# Substitutions in a minibinder against Gossypium chlorophyllase

The target was chlorophyllase from Gossypium.

Target sequence: MYILPPKGIREVESAAQVANWLQLGLQSVLPENIEPNLKTVVLSGHSRGGKTAFALALGYGDPIQKFSALIGIDPVAGNNFGTTTPHILTYEPKSFDIPFPITVIGTGLGSESKGLMSCPCAPKKYNHEEFFNESKPPRAHFTAKNYGHMDMLNDDLSGVIGKLADSMCVNGKGPRDPLRRCIGGIVIAFLNYYFQDNEVDFNTIVNEPDVAPVVLDQVQFDAS

Starting binder: MLKILALETEDGFYIIIALNVKNVEKAREEIKKLFKENGAKLGAEVIEPDGKLFETDIEFFFEF

Folding the sequences together gives this model.
């Protein structure tokens, strides 16, 4: 579920500006002795930001920076009341014209509602399941079964909007630290797999998901 | 060993970039300082995974 009115294409345009700034601007905010590897730039995002990452990977916002991989963290494209622009979901398998590896991390409770009159924070047909369905190999999917859409966020949310969003979603009953370590472990394993030539951890999570600090379901990796 | 710079916008969009750096803690402090001095509206964090699966907490990625 989106917490605020959709901003859509403006968020994608802003993200593209950040991406395009990297080549000429990033070094100005880094110490001289630190060199970023702009051949390894990975797009990611949570919720609406996850949709933004996918839109940018699809070329919306006309980024000139090249990207190397994509990680969606419980991405959401909309709800039954509408989707934000650009409308990237087609509901056709493997439709995303994205030529680099994708991992999608979902939450099992994100599609649950708090009551008859409330919309889920990550509704079916608009959530991580559909983003994975429309991704081409190499693609992977992992769902934290007993956690909700906002459960990976910082425990000390400071804004009225952050607190309202957290209270409006179905949340997991367990501690949040294991969820953040699970997501972090998947992200790091994915980066090691494709950019450090080290497949061990990613294959371990895929083949033995019980090693994760939370219960994973919907575990799938299509390497090609 | 993998070392990364994670950039975060207020909309929950992230960019992850590999870094070549020897001293992660010094780099982290200098990068945070430079981002503040330039008035950037981006969150920035330097992450050095400890090499053990599921031991790294990336809580910073998940702020609004």
């Amino acid at each position: 579920m989106y917490i605020l009115p959709p901003k859509g294409i403006r968020e994608v345009e802003s993200a593209a500006q950040v991406a395009n700034w990297l080549q000429l601007g990033l070094q100005s905010v880094l110490p001289e002795n630190i060199e970023p590897n702009l051949k390894t730039v990975v797009l990611s995002g949570h919720s609406r930001g996850g949709k933004t990452a996918f839109a940018l990977a699809l070329g919306y916002g006309d980024p000139i920076q090249k990207f190397s991989a994509l990680i969606g963290i419980d991405p959401v494209a909309g709800n039954n009341f509408g989707t934000t622009t650009p409308h990237i979901l087609t509901y056709e398998p493997k439709s995303f014209d994205i030529p680099f590896p994708i991992t999608v991390i979902g939450t099992g409770l994100g599609s649950e509602s708090k009551g008859l009159m409330s919309c889920p924070c990550a509704p079916k047909k608009y959530n991580h399941e559909e983003f994975f369905n429309e991704s081409k190999p190499p693609r992977a999917h992992f769902t934290a079964k007993n956690y909700g859409h906002m459960d990976m966020l910082n425990d000390d949310l400071s804004g009225v909007i952050g607190k309202l969003a957290d209270s409006m979603c179905v949340n997991g009953k367990g501690p949040r630290d294991p969820l953040r370590r699970c997501i972090g472990g998947i992200v790091i394993a994915f980066l090691n797999y494709y950019f450090q030539d080290n497949e061990v951890d990613f294959n371990t999570i895929v083949n033995e998901p019980d090693v994760a600090p939370v219960v994973l379901d919907q575990v799938q990796f299509d390497a090609s | 060993m993998l070392k990364i710079l994670a950039l975060e916008t207020e909309d929950g969009f992230y960019i992850i970039i590999a870094l070549n750096v020897k001293n992660v803690e010094k780099a982290r402090e200098e990068i945070k300082k430079l981002f503040k001095e330039n008035g950037a509206k981006l969150g920035a964090e330097v992450i050095e995974p400890d090499g053990k699966l599921f031991e790294t907490d990336i809580e910073f990625f998940f702020e609004f």

All structures and effects on binding described here were computed, not measured.

## L2->A + I4->F + N38->S

In the model, L2->A + I4->F + N38->S left binding about level with the starting design, which remained the incumbent. Binder A2 gave up leucine's packing against target L191 and Q196 but made a backbone hydrogen bond to Q196. Binder F4 still met target L191, while S38 lost its hold on target V29.

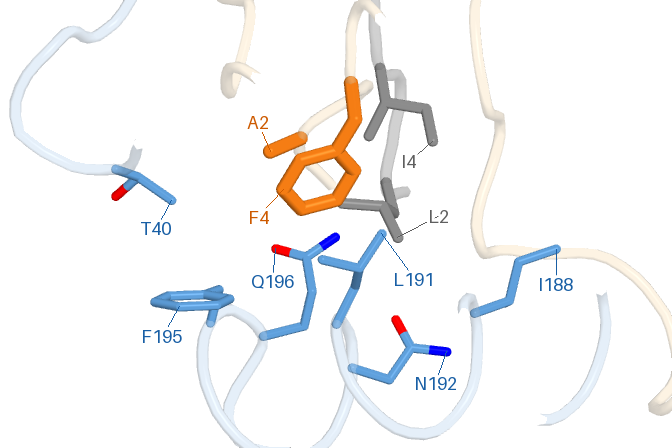
L2->A + I4->F near target L191 and Q196, with old side chains gray, new ones orange and target residues blue. In every panel, a dashed line is a polar contact in that particular model; a bond that most other predictions lack is treated as absent in the text.

## F60->I

With F60->I in place, the target was predicted to be engaged about as well as by the incumbent, which stayed. The loop phenylalanine had made no steady contact, and isoleucine only grazed target I73 and N154, so little was apparently at stake.

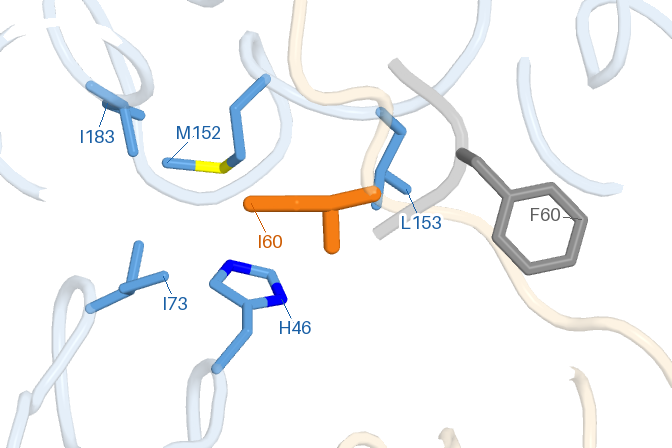
F60->I near target I73, M152 and L153, with the old binder laid onto the new pose.

## E63->K

The binder bearing E63->K was predicted to engage the target more tightly and became the incumbent. In this loop, glutamate had hydrogen-bonded to target N154, which lysine only brushed. Binder I58 gained contact with target I183. That nonpolar packing or the charge reversal may have helped, but lysine's own contacts did not explain the gain.

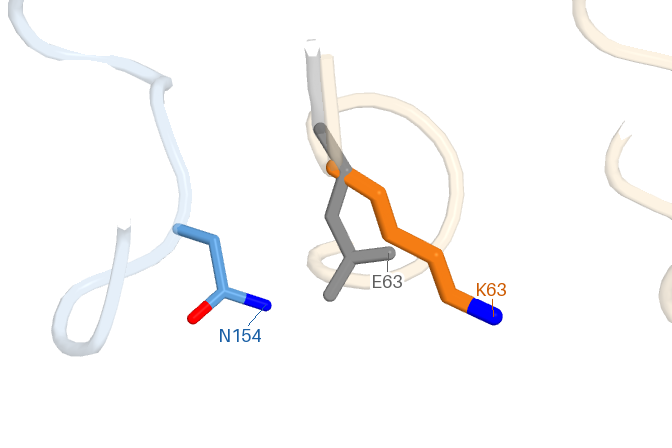
E63->K beside target N154.

## L42->I

Modelled binding after L42->I moved neither clearly up nor down, and leucine was kept. The loop isoleucine still met target V18 but lost W21, which binder F35 picked up, perhaps compensating.

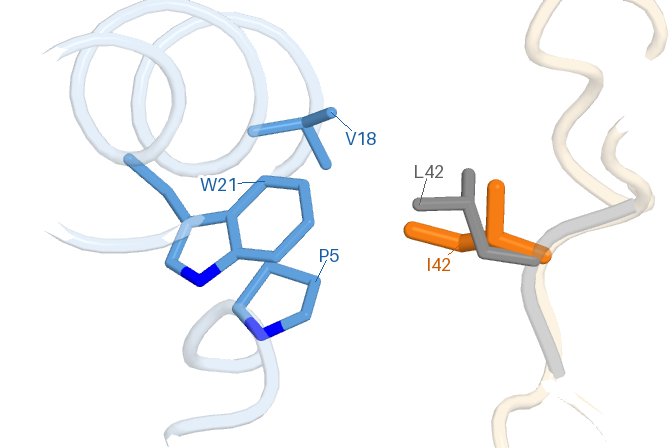
L42->I near target V18 and W21.

## V21->W + L34->W + F64->L

With V21->W + L34->W + F64->L, predicted engagement was far worse than the incumbent's, and the mutant was dropped. Binder strand position 21 still met target I34, helix position 34 still met target V29, and position 64 still skimmed target L153. The bulky tryptophans found no new partners, but the contacts neither explained the fall nor singled out a substitution.

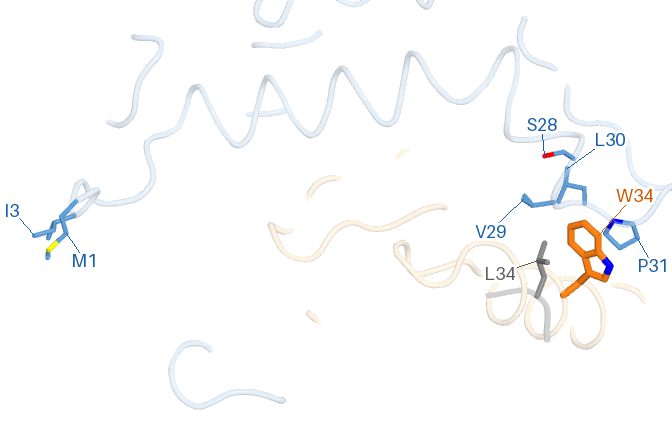
L34->W near target V29, L30 and P31.

## Y14->F

The Y14->F mutant was predicted to bind less tightly than the incumbent and was discarded. This strand position kept its backbone hydrogen bond to target S44 and its packing against S44 and G45, but exchanged H46 for I73. Since only a hydroxyl was removed, the site may prefer a polar tip.

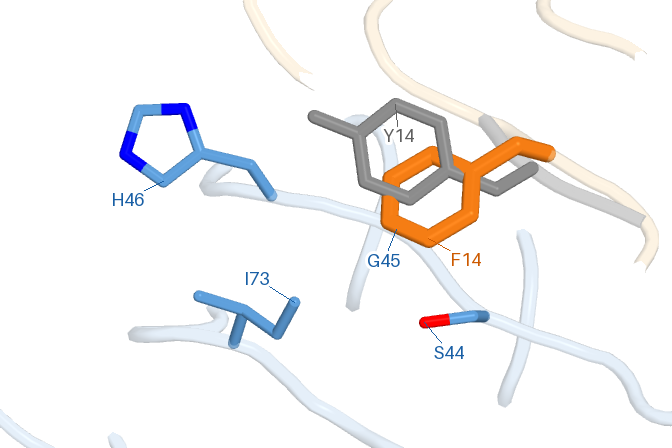
Y14->F among target S44, G45, H46 and I73.

## F54->L

Computed binding fell far below the incumbent's after F54->L, so phenylalanine stayed. Its ring had reached from a binder loop to target C182, G185, I205, V211, A212 and P213. Leucine kept all but C182, and binder D57 lost its salt bridge to target R180. The smaller side chain probably filled this hydrophobic pocket less well, unsettling the loop.

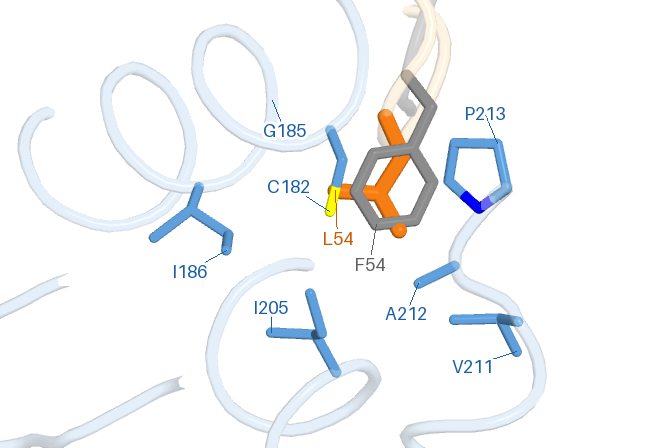
F54->L among target C182, G185, I205 and P213.

## A40->L + F54->N + F62->Y

With A40->L + F54->N + F62->Y, predicted engagement was far worse, and the incumbent stood. The mutant could not be placed reliably, leaving its contacts unknown. Binder A40 had lacked steady contacts, whereas F62 had lain against target H46, I73, M152 and L153. Polar asparagine in the greasy F54 pocket was a plausible cause, though not an isolated one.

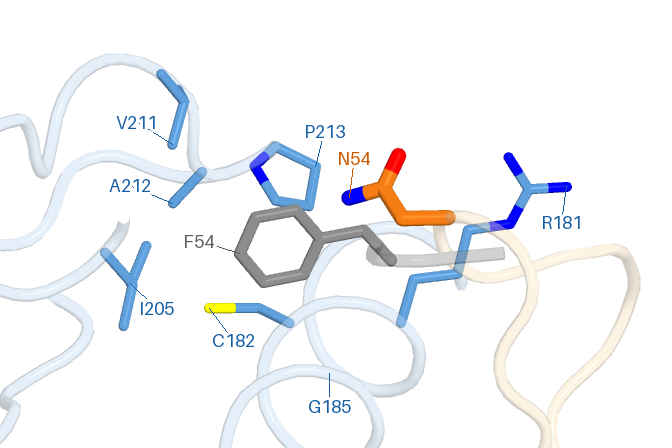
F54->N near target C182, G185, I205 and V211.

## L34->E + L53->F + F54->L

The binder bearing L34->E + L53->F + F54->L was predicted to bind far less tightly than the incumbent and was set aside. Binder E34 kept target V29 and added P31. Binder F53 kept target I205 but traded G185 and D201 for V211, while L54 only grazed its pocket. F54->L had been costly alone, and a neighboring ring evidently did not rescue this combination.

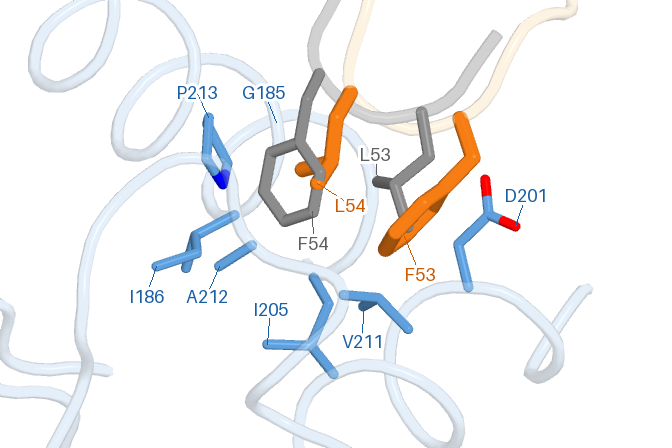
L53->F + F54->L near target G185, D201, I205 and V211.

## I17->T + L42->V + F64->D

Predicted binding after I17->T + L42->V + F64->D was about unchanged, as was thus the choice of incumbent. On the binder strand, T17 replaced packing against target L22 and P36 with hydrogen bonds to the backbone of target N37 and T40, possibly an even exchange. Binder V42 and D64 touched the target only lightly.

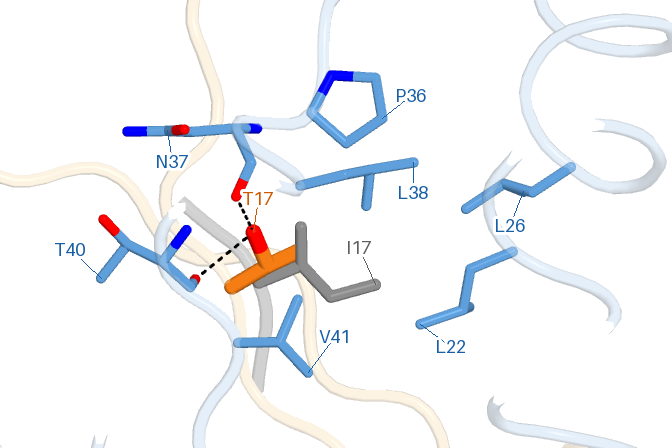
I17->T near target L22, P36, N37 and T40.

## L53->A

With L53->A, the target was predicted to be engaged far worse than by the incumbent, and leucine was retained. It had covered target G185, D201 and I205. Alanine reached only D201, and a new backbone hydrogen bond there apparently could not replace the lost nonpolar burial.

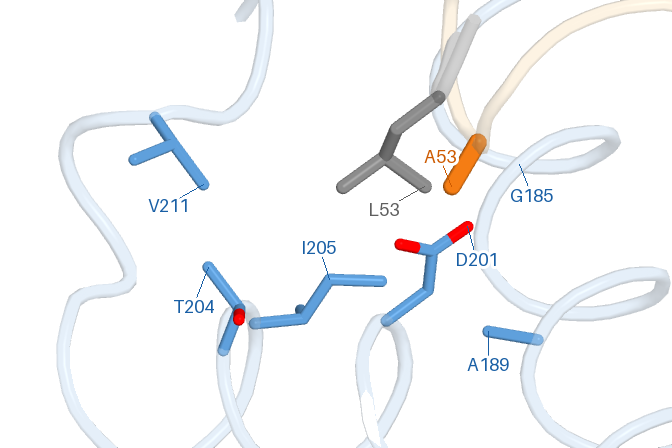
L53->A near target G185, D201 and I205.

## F54->I

The F54->I mutant was predicted to bind far less tightly than the incumbent and was dropped. The pose shifted, leaving isoleucine against target I188 and D201, outside the ring's pocket. Like leucine, it suggested that hydrophobicity could not replace phenylalanine's size and flat shape.

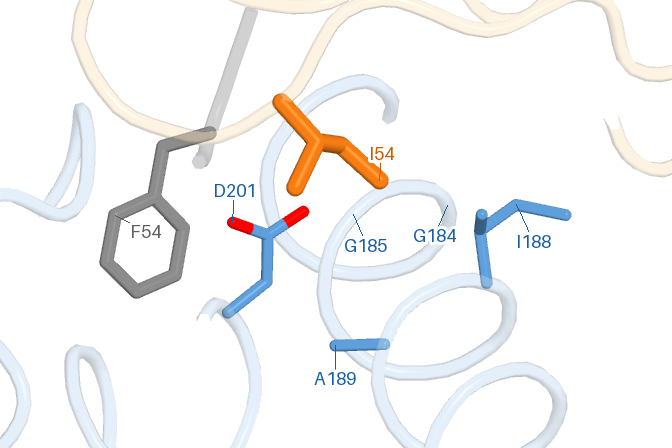
F54->I near target I188 and D201, with the old binder laid onto the new pose.

## Y14->E

In the model, Y14->E left binding about level with the incumbent, which was kept. Glutamate preserved the backbone hydrogen bond and packing with target S44 but lost G45 and H46. Losing H46 was therefore unlikely to explain the earlier Y14->F result alone. A preference for polarity fitted both mutants, although the contacts did not establish it.

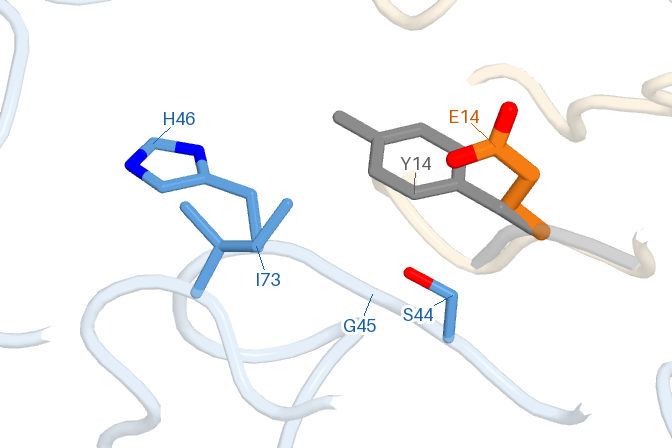
Y14->E near target S44, G45 and H46.

## L7->Y + A27->V + F62->W

With L7->Y + A27->V + F62->W, predicted engagement was far worse, and the incumbent remained. No dependable binding arrangement emerged. Binder L7 had skimmed target W21 and L22, A27 had met target I34, and F62 had nestled by target M152 and L153. Each substitution added bulk, so crowding was possible, but none could be blamed individually.

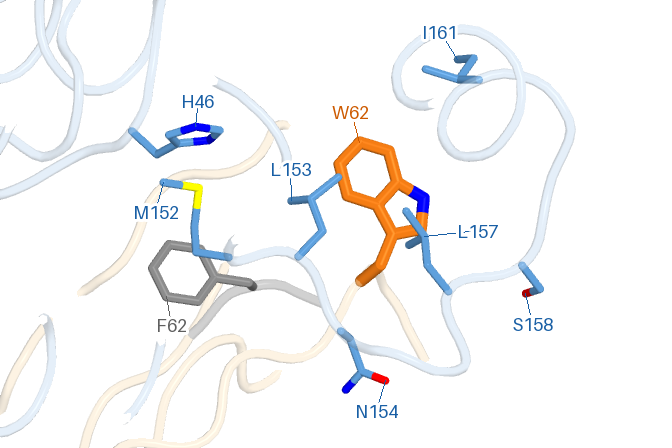
F62->W near target H46, M152 and L153, with the mutant laid onto the earlier design's pose.

## A18->P + L19->I + N38->F

The binder bearing A18->P + L19->I + N38->F was predicted to engage the target more tightly and became the incumbent. On the binder strand, P18, lacking an amide hydrogen, lost the backbone hydrogen bond to target T40 but kept that to N37. Binder I19 added target I34 to its contact with P36. On the helix, where asparagine had only brushed target I3, F38 lay against target L4 and W21. Broader hydrophobic contact plausibly helped, though no substitution could be credited alone.

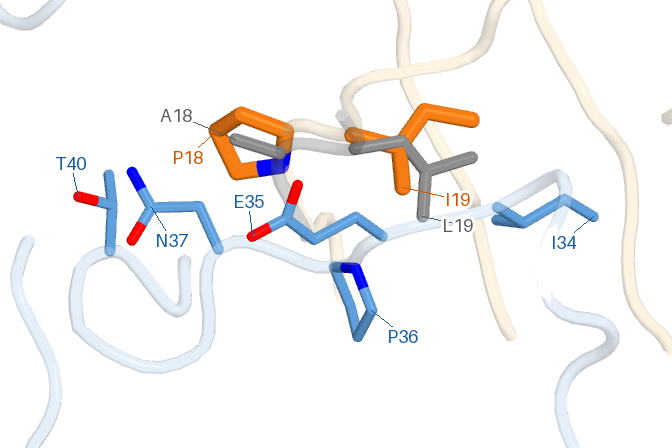
A18->P + L19->I along target I34, P36, N37 and T40.

## What the predictions favored

The best design carried A18->P + L19->I + N38->F + E63->K and was predicted to bind better than the start, with a confidently modelled interface.

Final binder: MLKILALETEDGFYIIIPINVKNVEKAREEIKKLFKEFGAKLGAEVIEPDGKLFETDIEFFFKF

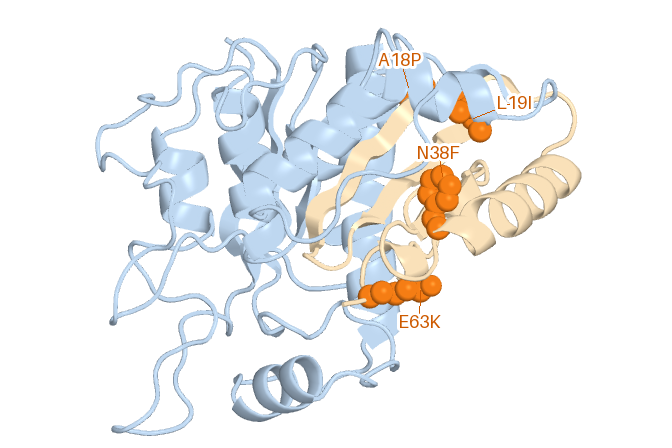
The final complex, with the target pale blue, the binder pale orange and side chains differing from the start as orange spheres.

The predictions favored a binder strand, positions 12 to 20, whose backbone paired with target H46, S44, V42, N37 and E35, and whose F13, I15 and I19 supplied hydrophobic packing. Position 14 did better with polar tyrosine or glutamate than with phenylalanine.

The clearest side-chain preferences lay in the binder loop: phenylalanine at 54, filling the pocket between target C182 and P213, and leucine at 53, covering target G185 and I205. Lysine was favored over glutamate at 63, and phenylalanine at 38, against target W21, was favored together with P18 and I19. Positions 42 and 60 tolerated isoleucine.

The predictions argued against replacing the ring at 54 or shortening 53 to alanine. Less certainly, since these changes came only in combinations, they discouraged tryptophan at 21 and 34 and larger rings at 62.